Q: The target is a gamma-butyrobetaine hydroxylase-like N-terminal domain-containing protein from Pseudomonadota: MNNIPVEIRLLKNRTVLVLTYGDEPKNLPAEFLRVYSPSAEVRGHGVGQDVLQTGKADVQIADLQPVGQYALKISFSDGHDSGLYDWAYLHRLAYGYDAMWQEYLDKLAAAGASRFEEK

The starting binder is a nanobody of 126 residues: EVQLVESGGGVVQPGGSLRLSCAASGFTLSDYYMYWYRQAAGIERELIASIWGGGIKFYVDSVKGRFTISRDNSENTMYLQMNSLRAEDTGLYYCARTPLDQPGSVPGGERGIDYWGQGTLVTVSS

This is the structural model for those sequences.
């Protein structure tokens, strides 16, 4: 499986991470990475225990740290820094974006929640 | 003894090209995150490109499409091919390393760098 990107770029405004697989660049919005963070805070302690993340539309990527040869630690402007994204998970996010983003929007609608913080 | 020796700097006109080399000795290049940093006068040294374990490449947005990082493991040498050079690319260019068992360095920082080269000067002027 070629699930390791050949190139990584963080766009200037830090709202999009670009992972290139072969010659295919995949754009991963910071909000998407944040709401699908693999951390226990977001995933809970078991299958189906994901915690719906709301109010994250304006988050930016604050930091990117490669960890060993297997993962990327991504820190966000809202202070979330506990997500360790292995290459297989990043690949799943990159190629599953359309479906997973719609699923997230559906969950927000079902909960009466918003991507945006209360003003 | 660990050494990193940069070469290939020089004076070039805008739109021109240069290829920098970072020759490593005393360690195996592919066991490290390897970086190119640049420092213009009066500005903090900044990360511009890196090559990670397994050959993954990282670029800051300002050099993407113009600069290409690469390495030749048989020569234990890292390269930076710089095309479409601009006046703002003028500066000292350093290679640096971080062991793969440590967190790598990120934009805006030098955390984890355990050895720096001495730098090679690139001047872009008309």
């Amino acid at each position: 499986m070629n699930n390791i990107p050949v190139e990584i770029r963080l766009l200037k405004n830090r709202t999009v991470l670009v992972l290139t697989y072969g010659d295919e660049p995949k754009n991963l919005p910071a909000e998407f990475l944040r709401v699908y963070s693999p951390s226990a805070e977001v995933r809970g302690h078991g299958v189906g225990q994901d915690v719906l993340q709301t109010g994250k539309a304006d988050v930016q990527i604050a930091d990117l740290q490669p960890v060993g040869q297997y993962a990327l630690k991504i820190s966000f402007s809202d202070g979330h820094d506990s997500g360790l994204y292995d290459w297989a998970y990043l690949h799943r996010l990159a190629y599953g974006y359309d479906a997973m983003w719609q699923e997230y929007l559906d969950k927000l609608a079902a909960a009466g929640a918003s991507r945006f913080e209360e003003k | 003894e660990v050494q990193l020796v940069e070469s290939g700097g020089g004076v070039v006109q805008p739109g021109g090209s240069l290829r920098l080399s970072c020759a490593a000795s005393g360690f195996t290049l592919s066991d490290y995150y390897m970086y190119w940093y640049r420092q213009a006068a009066g500005i903090e040294r900044e990360l511009i490109a890196s090559i990670w374990g397994g050959g993954i490449k990282f670029y800051v947005d300002s050099v993407k499409g113009r600069f290409t990082i690469s390495r030749d493991n048989s020569e234990n040498t890292m390269y930076l091919q710089m095309n479409s050079l601009r006046a703002e690319d003028t500066g000292l260019y350093y290679c640096a390393r971080t062991p793969l068992d440590q967190p790598g360095s990120v934009p805006g920082g030098e955390r984890g760098i355990d050895y720096w080269g001495q730098g090679t000067l690139v001047t872009v002027s008309s």

How does it sit on the target?

A: All structures and binding effects here are computed, not measured in a laboratory. Numbering is sequential along each chain, with no antibody scheme.

In the binder's CDR2, K57 pairs its backbone with target V6 and I8, while W52, I56 and F58 cover a hydrophobic patch formed by target I4, I8, P66, L72 and W87. Binder Y59 lies against target E7, and framework residues D61 and K64 form salt bridges with target R9 and E7, respectively. In CDR1, Y33 rests on target P66 and hydrogen-bonds to the backbone of target G68. In CDR3, L100 touches target Q69, G104 makes a backbone hydrogen bond with target P66, and V106 meets target L64.

Q: The first round swaps L100S in the binder's CDR3. What happens?

A: It is predicted to improve binding and is carried forward. Leucine leans on target Q69, whereas serine has no lasting contact with the target, so direct contacts do not explain the gain. A small polar residue may simply suit this part of the loop better than a greasy one.

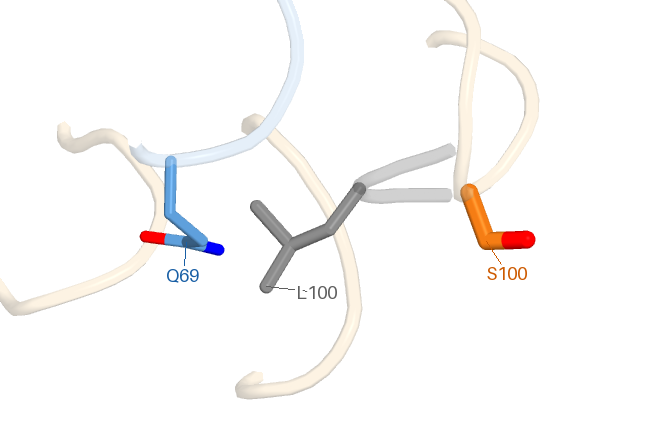
Binder swap L100S near target Q69, with the old side chain in gray, the new one in orange and the target in blue. The close-ups each come from a single predicted structure, whose polar contacts are dashed; a bond that most other predictions lack is treated as absent in the text.

Q: What about G54E in CDR2?

A: This swap is expected to hurt, so glycine stays. Glycine only grazes target Q69, and glutamate makes fuller contact with it. However, binder P103 in CDR3 loses both its backbone hydrogen bond to target Q65 and its contact with target P66. The local gain seems not to cover that cost.

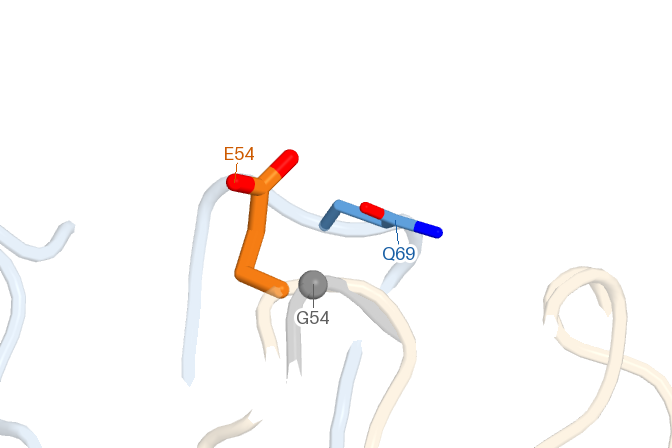
Binder swap G54E beside target Q69.

Q: How does V106I in CDR3 fare?

A: It is predicted to bind worse than the best design so far and is dropped. Isoleucine keeps valine's backbone hydrogen bond with target L64 and adds packing there. Meanwhile binder P107 loses contact with L64, and binder P103 loses its hydrogen bond to target Q65. The extra carbon may nudge the loop out of place.

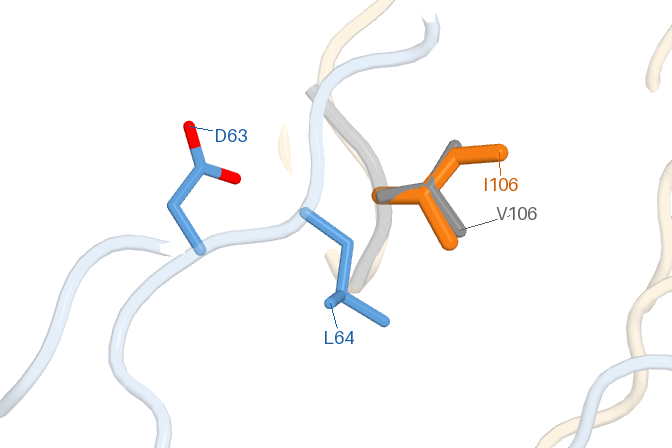
Binder swap V106I with target D63 and L64.

Q: And S105K, one position earlier?

A: That swap is predicted to be helpful, and it joins L100S in the best design so far. Serine hydrogen-bonds to target D63, while the longer lysine lies against both D63 and Q65. Spanning more of that target strand may be the advantage. Elsewhere, binder F58 trades contact with target R9 for target L64, which binder P107 no longer touches.

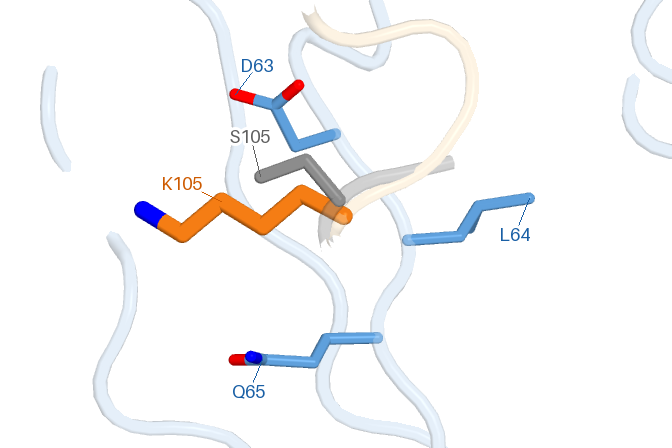
Binder swap S105K with target D63, L64 and Q65.

Q: What does T98Q do, near the start of CDR3?

A: It is predicted to impair binding severely, so threonine stays. T98 has no persistent target contact, yet the glutamine variant cannot be placed reliably on the target. The contacts offer no explanation, though the short, branched threonine might support the base of the loop.

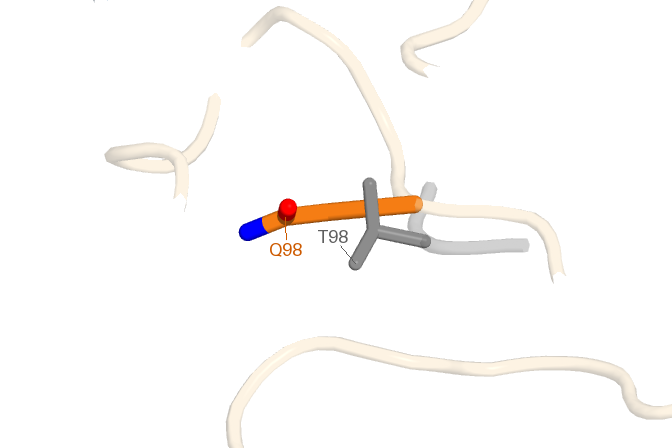
Binder swap T98Q, with no target residue close enough to show.

Q: What comes of G55I in CDR2?

A: It is expected to hurt badly and is discarded. Glycine just brushes target V6, and with isoleucine no convincing bound arrangement emerges. Glycine allows backbone angles that branched residues resist, so the CDR2 turn may need that freedom or lack room for the bulk.

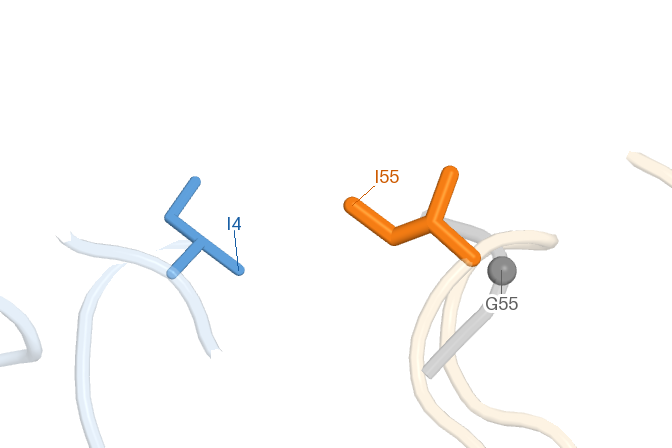
Binder swap G55I near target I4.

Q: How about P107Q in CDR3?

A: The variant is predicted to bind far worse, and proline is retained. In the best design so far, P107 rests against target L10 and R14. With glutamine, the binder's placement becomes uncertain. Proline's ring probably supplies both a compact nonpolar surface and a restraint on the loop, which a flexible polar chain would lack.

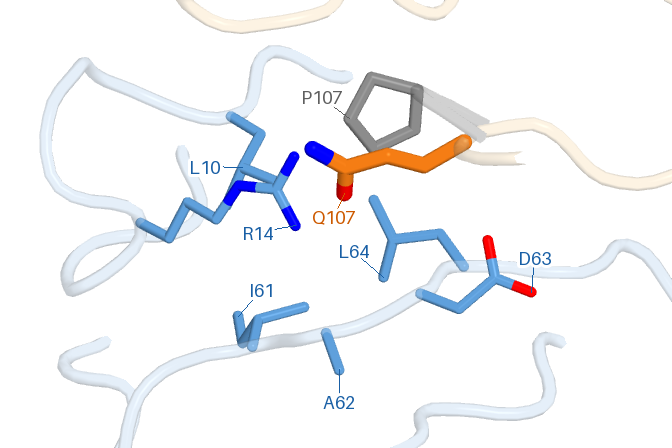
Binder swap P107Q among target L10, R14, I61, A62, D63 and L64.

Q: What is the outcome for F58H in CDR2?

A: It is predicted to be very harmful, so phenylalanine remains. F58 sits among target I8, L10 and L64, all hydrophobic, and the histidine variant has no dependable docked structure. Histidine is also aromatic but smaller and more polar, which suggests that this spot needs a nonpolar ring.

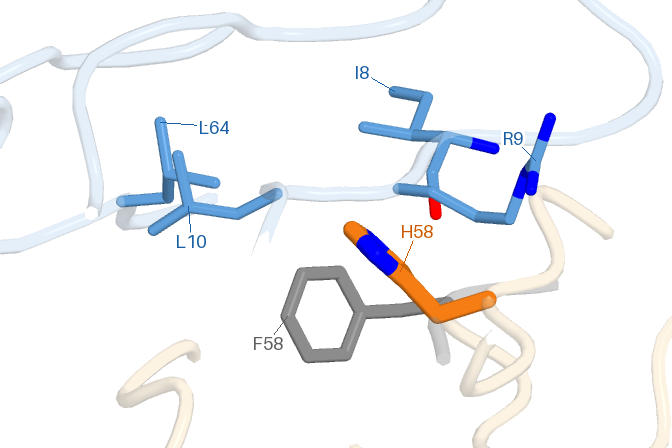
Binder swap F58H with target I8, R9, L10 and L64.

Q: K105R keeps the positive charge in CDR3. How does it compare?

A: Arginine is predicted to impair binding, and lysine stays. It touches target D63 and forms a salt bridge with it, but gives up lysine's contact with target Q65. Binder P103 also loses its hydrogen bond to Q65. Serine and arginine both engage only D63 and both trail lysine, so reaching Q65 appears to matter more than bonding to the acid.

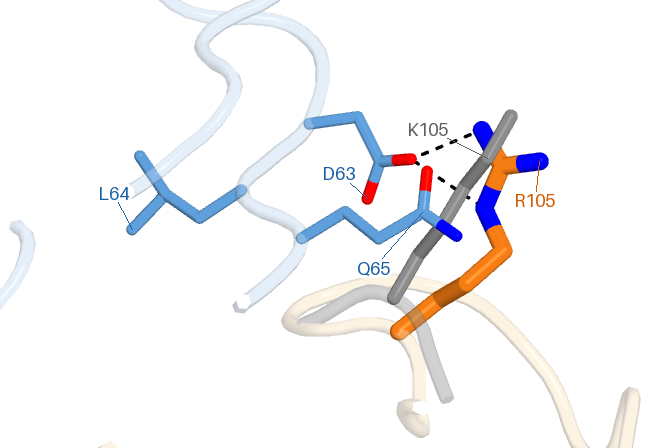
Binder swap K105R with target D63, L64 and Q65.

Q: What happens with P103W in CDR3?

A: It is expected to hurt greatly and is not kept. Proline lies against target P66 and makes a backbone hydrogen bond to target Q65. Tryptophan leaves the complex without a trustworthy arrangement, perhaps because it is too bulky or because the loop loses proline's fixed bend.

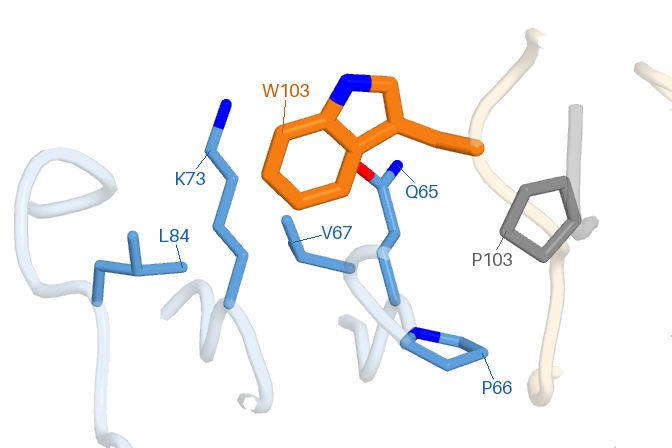
Binder swap P103W with target Q65, P66, V67, K73 and L84.

Q: And W52F in CDR2?

A: This one is predicted to bind much worse, so tryptophan stays. W52 spans target I8, P66 and L72, at the heart of the hydrophobic patch. The phenylalanine variant finds no clear seat on the target. Its single ring is plausibly too small to bridge the same surface.

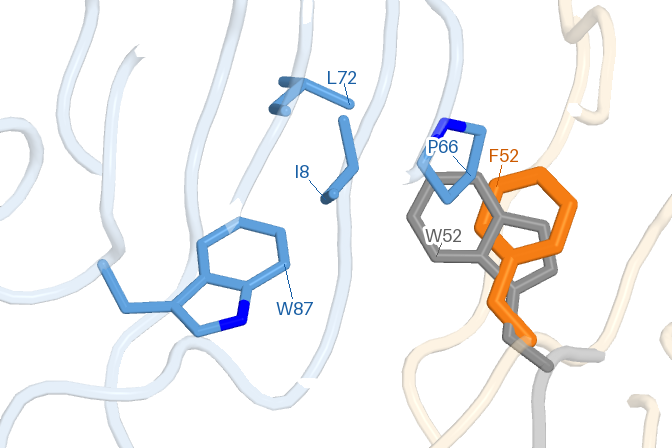
Binder swap W52F with target I8, P66, L72 and W87.

Q: Staying in CDR2, what does K57L do?

A: It is predicted to impair binding sharply and is set aside. K57 makes backbone hydrogen bonds with target V6 and I8, while the leucine variant has no well-defined bound position. Leucine has the same backbone groups, so those bonds alone do not explain the result. Lysine's charge might help near target E7.

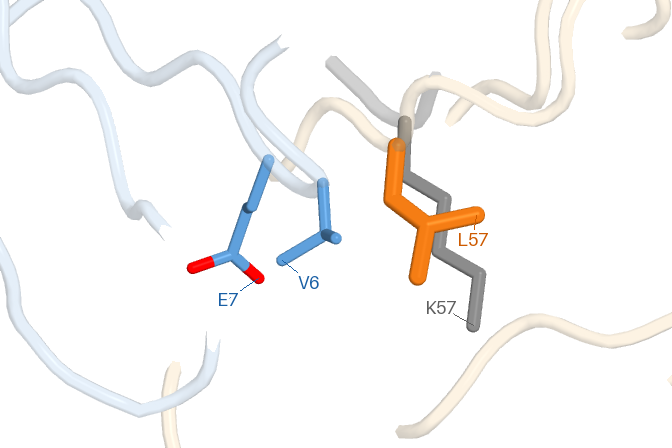
Binder swap K57L beside target V6 and E7.

Q: How does the round with P103L in CDR3 go?

A: Leucine is predicted to be highly harmful, and proline stays. No reliable complex shows what becomes of the contacts with target Q65 and P66. Since leucine is much smaller than tryptophan and also fares poorly, losing proline's backbone constraint looks like the shared cause.

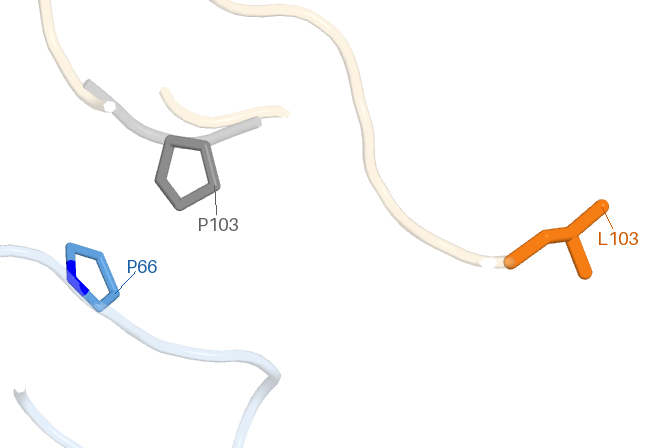
Binder swap P103L near target P66, with the variant laid onto the earlier design's pose.

Q: What about G53A in CDR2?

A: It is expected to help, and the best design so far now carries it alongside L100S and S105K. Alanine, like glycine, only skims target Q69. In the framework, binder D61 loses contact with target K12, and the positive charge of binder K64 is no longer close to that of target R9. Less repulsion or a stiffer CDR2 could contribute, but the contacts at the swapped position do not account for the gain.

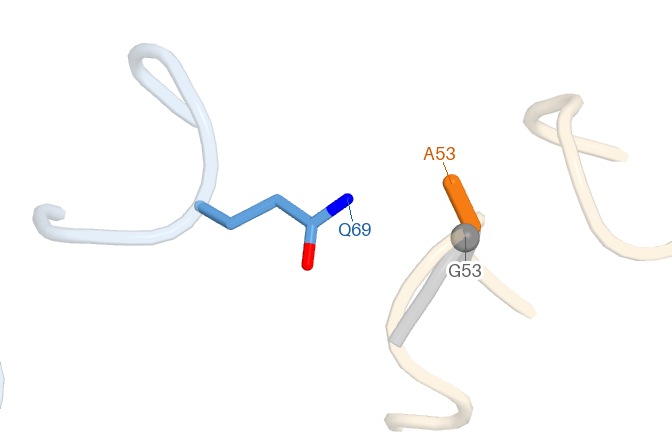
Binder swap G53A near target Q69.

Q: With A53 in place, what does the binder swap T98Q give?

A: Again it is predicted to bind far worse and is dropped. Threonine still makes no regular target contact, and glutamine again leaves the docking unresolved. The same outcome in both backgrounds supports a role for T98 within the nanobody itself.

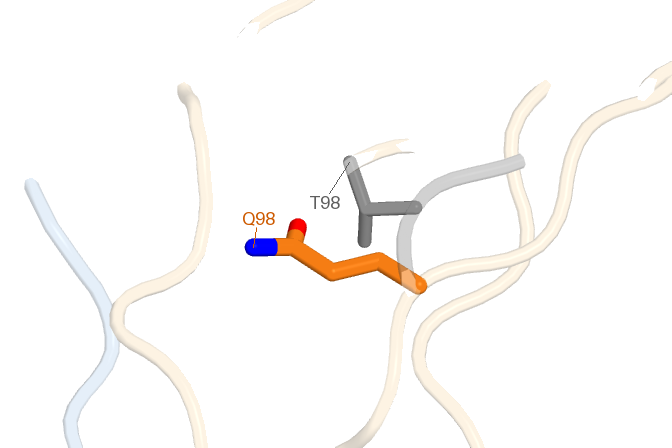
Binder swap T98Q in the A53 design, with no target residue near enough to draw.

Q: What follows from G108K in CDR3?

A: The swap is predicted to be strongly harmful, so glycine remains. G108 makes only glancing contact with target D63. Although lysine could in principle pair with that acid, the variant yields no credible bound structure. The loop may need glycine's flexibility or small size just after P107.

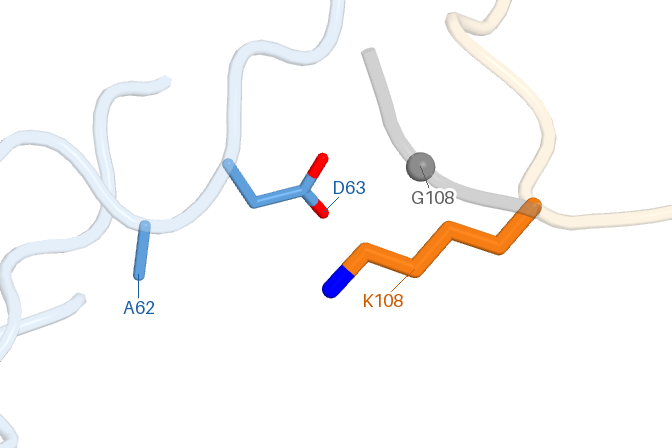
Binder swap G108K with target A62 and D63.

Q: And P107K in the same loop?

A: It is expected to hurt severely and is not adopted. Proline nestles against target L10 and R14, whereas the lysine variant cannot be positioned with confidence. Repulsion from R14 is possible, but neutral glutamine also fares badly, so loss of the proline ring is the likelier common explanation.

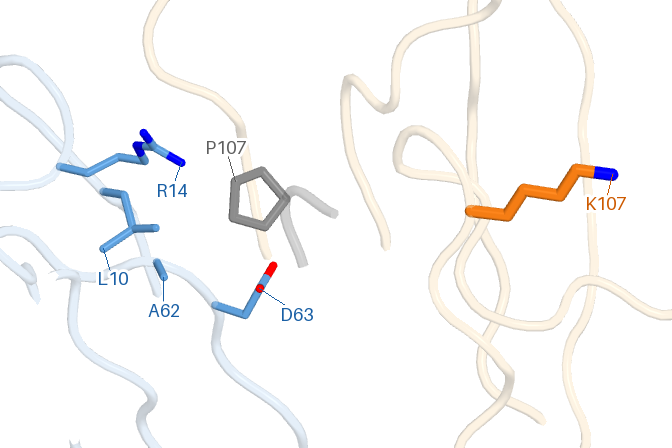
Binder swap P107K with target L10, R14, A62 and D63, the variant laid onto the earlier design's pose.

Q: Which design comes out best overall?

A: The one that combines G53A, L100S and S105K: EVQLVESGGGVVQPGGSLRLSCAASGFTLSDYYMYWYRQAAGIERELIASIWAGGIKFYVDSVKGRFTISRDNSENTMYLQMNSLRAEDTGLYYCARTPSDQPGKVPGGERGIDYWGQGTLVTVSS

It is predicted to bind far better than the starting design, though confidence in its modelled interface is only moderate.

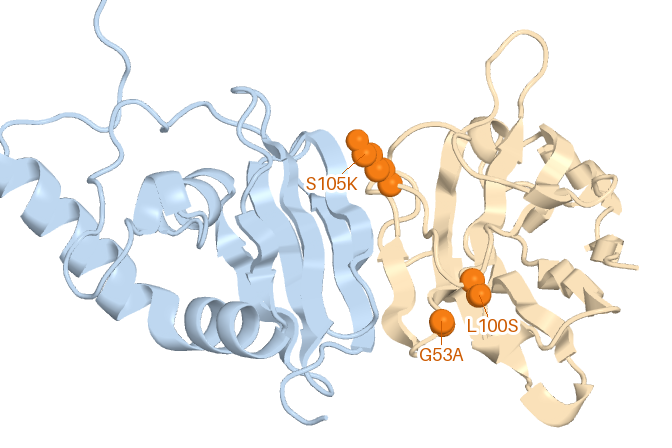
The whole final complex, with the target in pale blue, the binder in pale orange and the side chains changed by G53A, L100S and S105K as orange spheres.

Q: What does this target want from a binder?

A: The predictions favor large hydrophobic side chains over the patch around target I8. Binder W52 reaches from there to target P66, L72 and W87, binder I56 to target I4 and W87, and binder F58 to target L10 and L64. Binder Y33 adds another ring against target P66. Backbone hydrogen bonds flank this core, joining binder K57 to target V6 and I8, binder Y59 to target I8, and binder V106 to target L64.

In CDR3, they favor prolines at 103 and 107, valine at 106, and a lysine at 105 that spans target D63 and Q65. Positions with little or no target contact matter too, and the preferred binder residues there are small: A53, G54, G55, T98, S100 and G108.

They argue against shrinking the rings of binder W52 or F58, replacing either CDR3 proline, putting leucine in place of K57, or adding bulk at T98 and those glycines. A new local contact, even a salt bridge, is also predicted to be a poor trade when binder P103 loses its hydrogen bond to target Q65.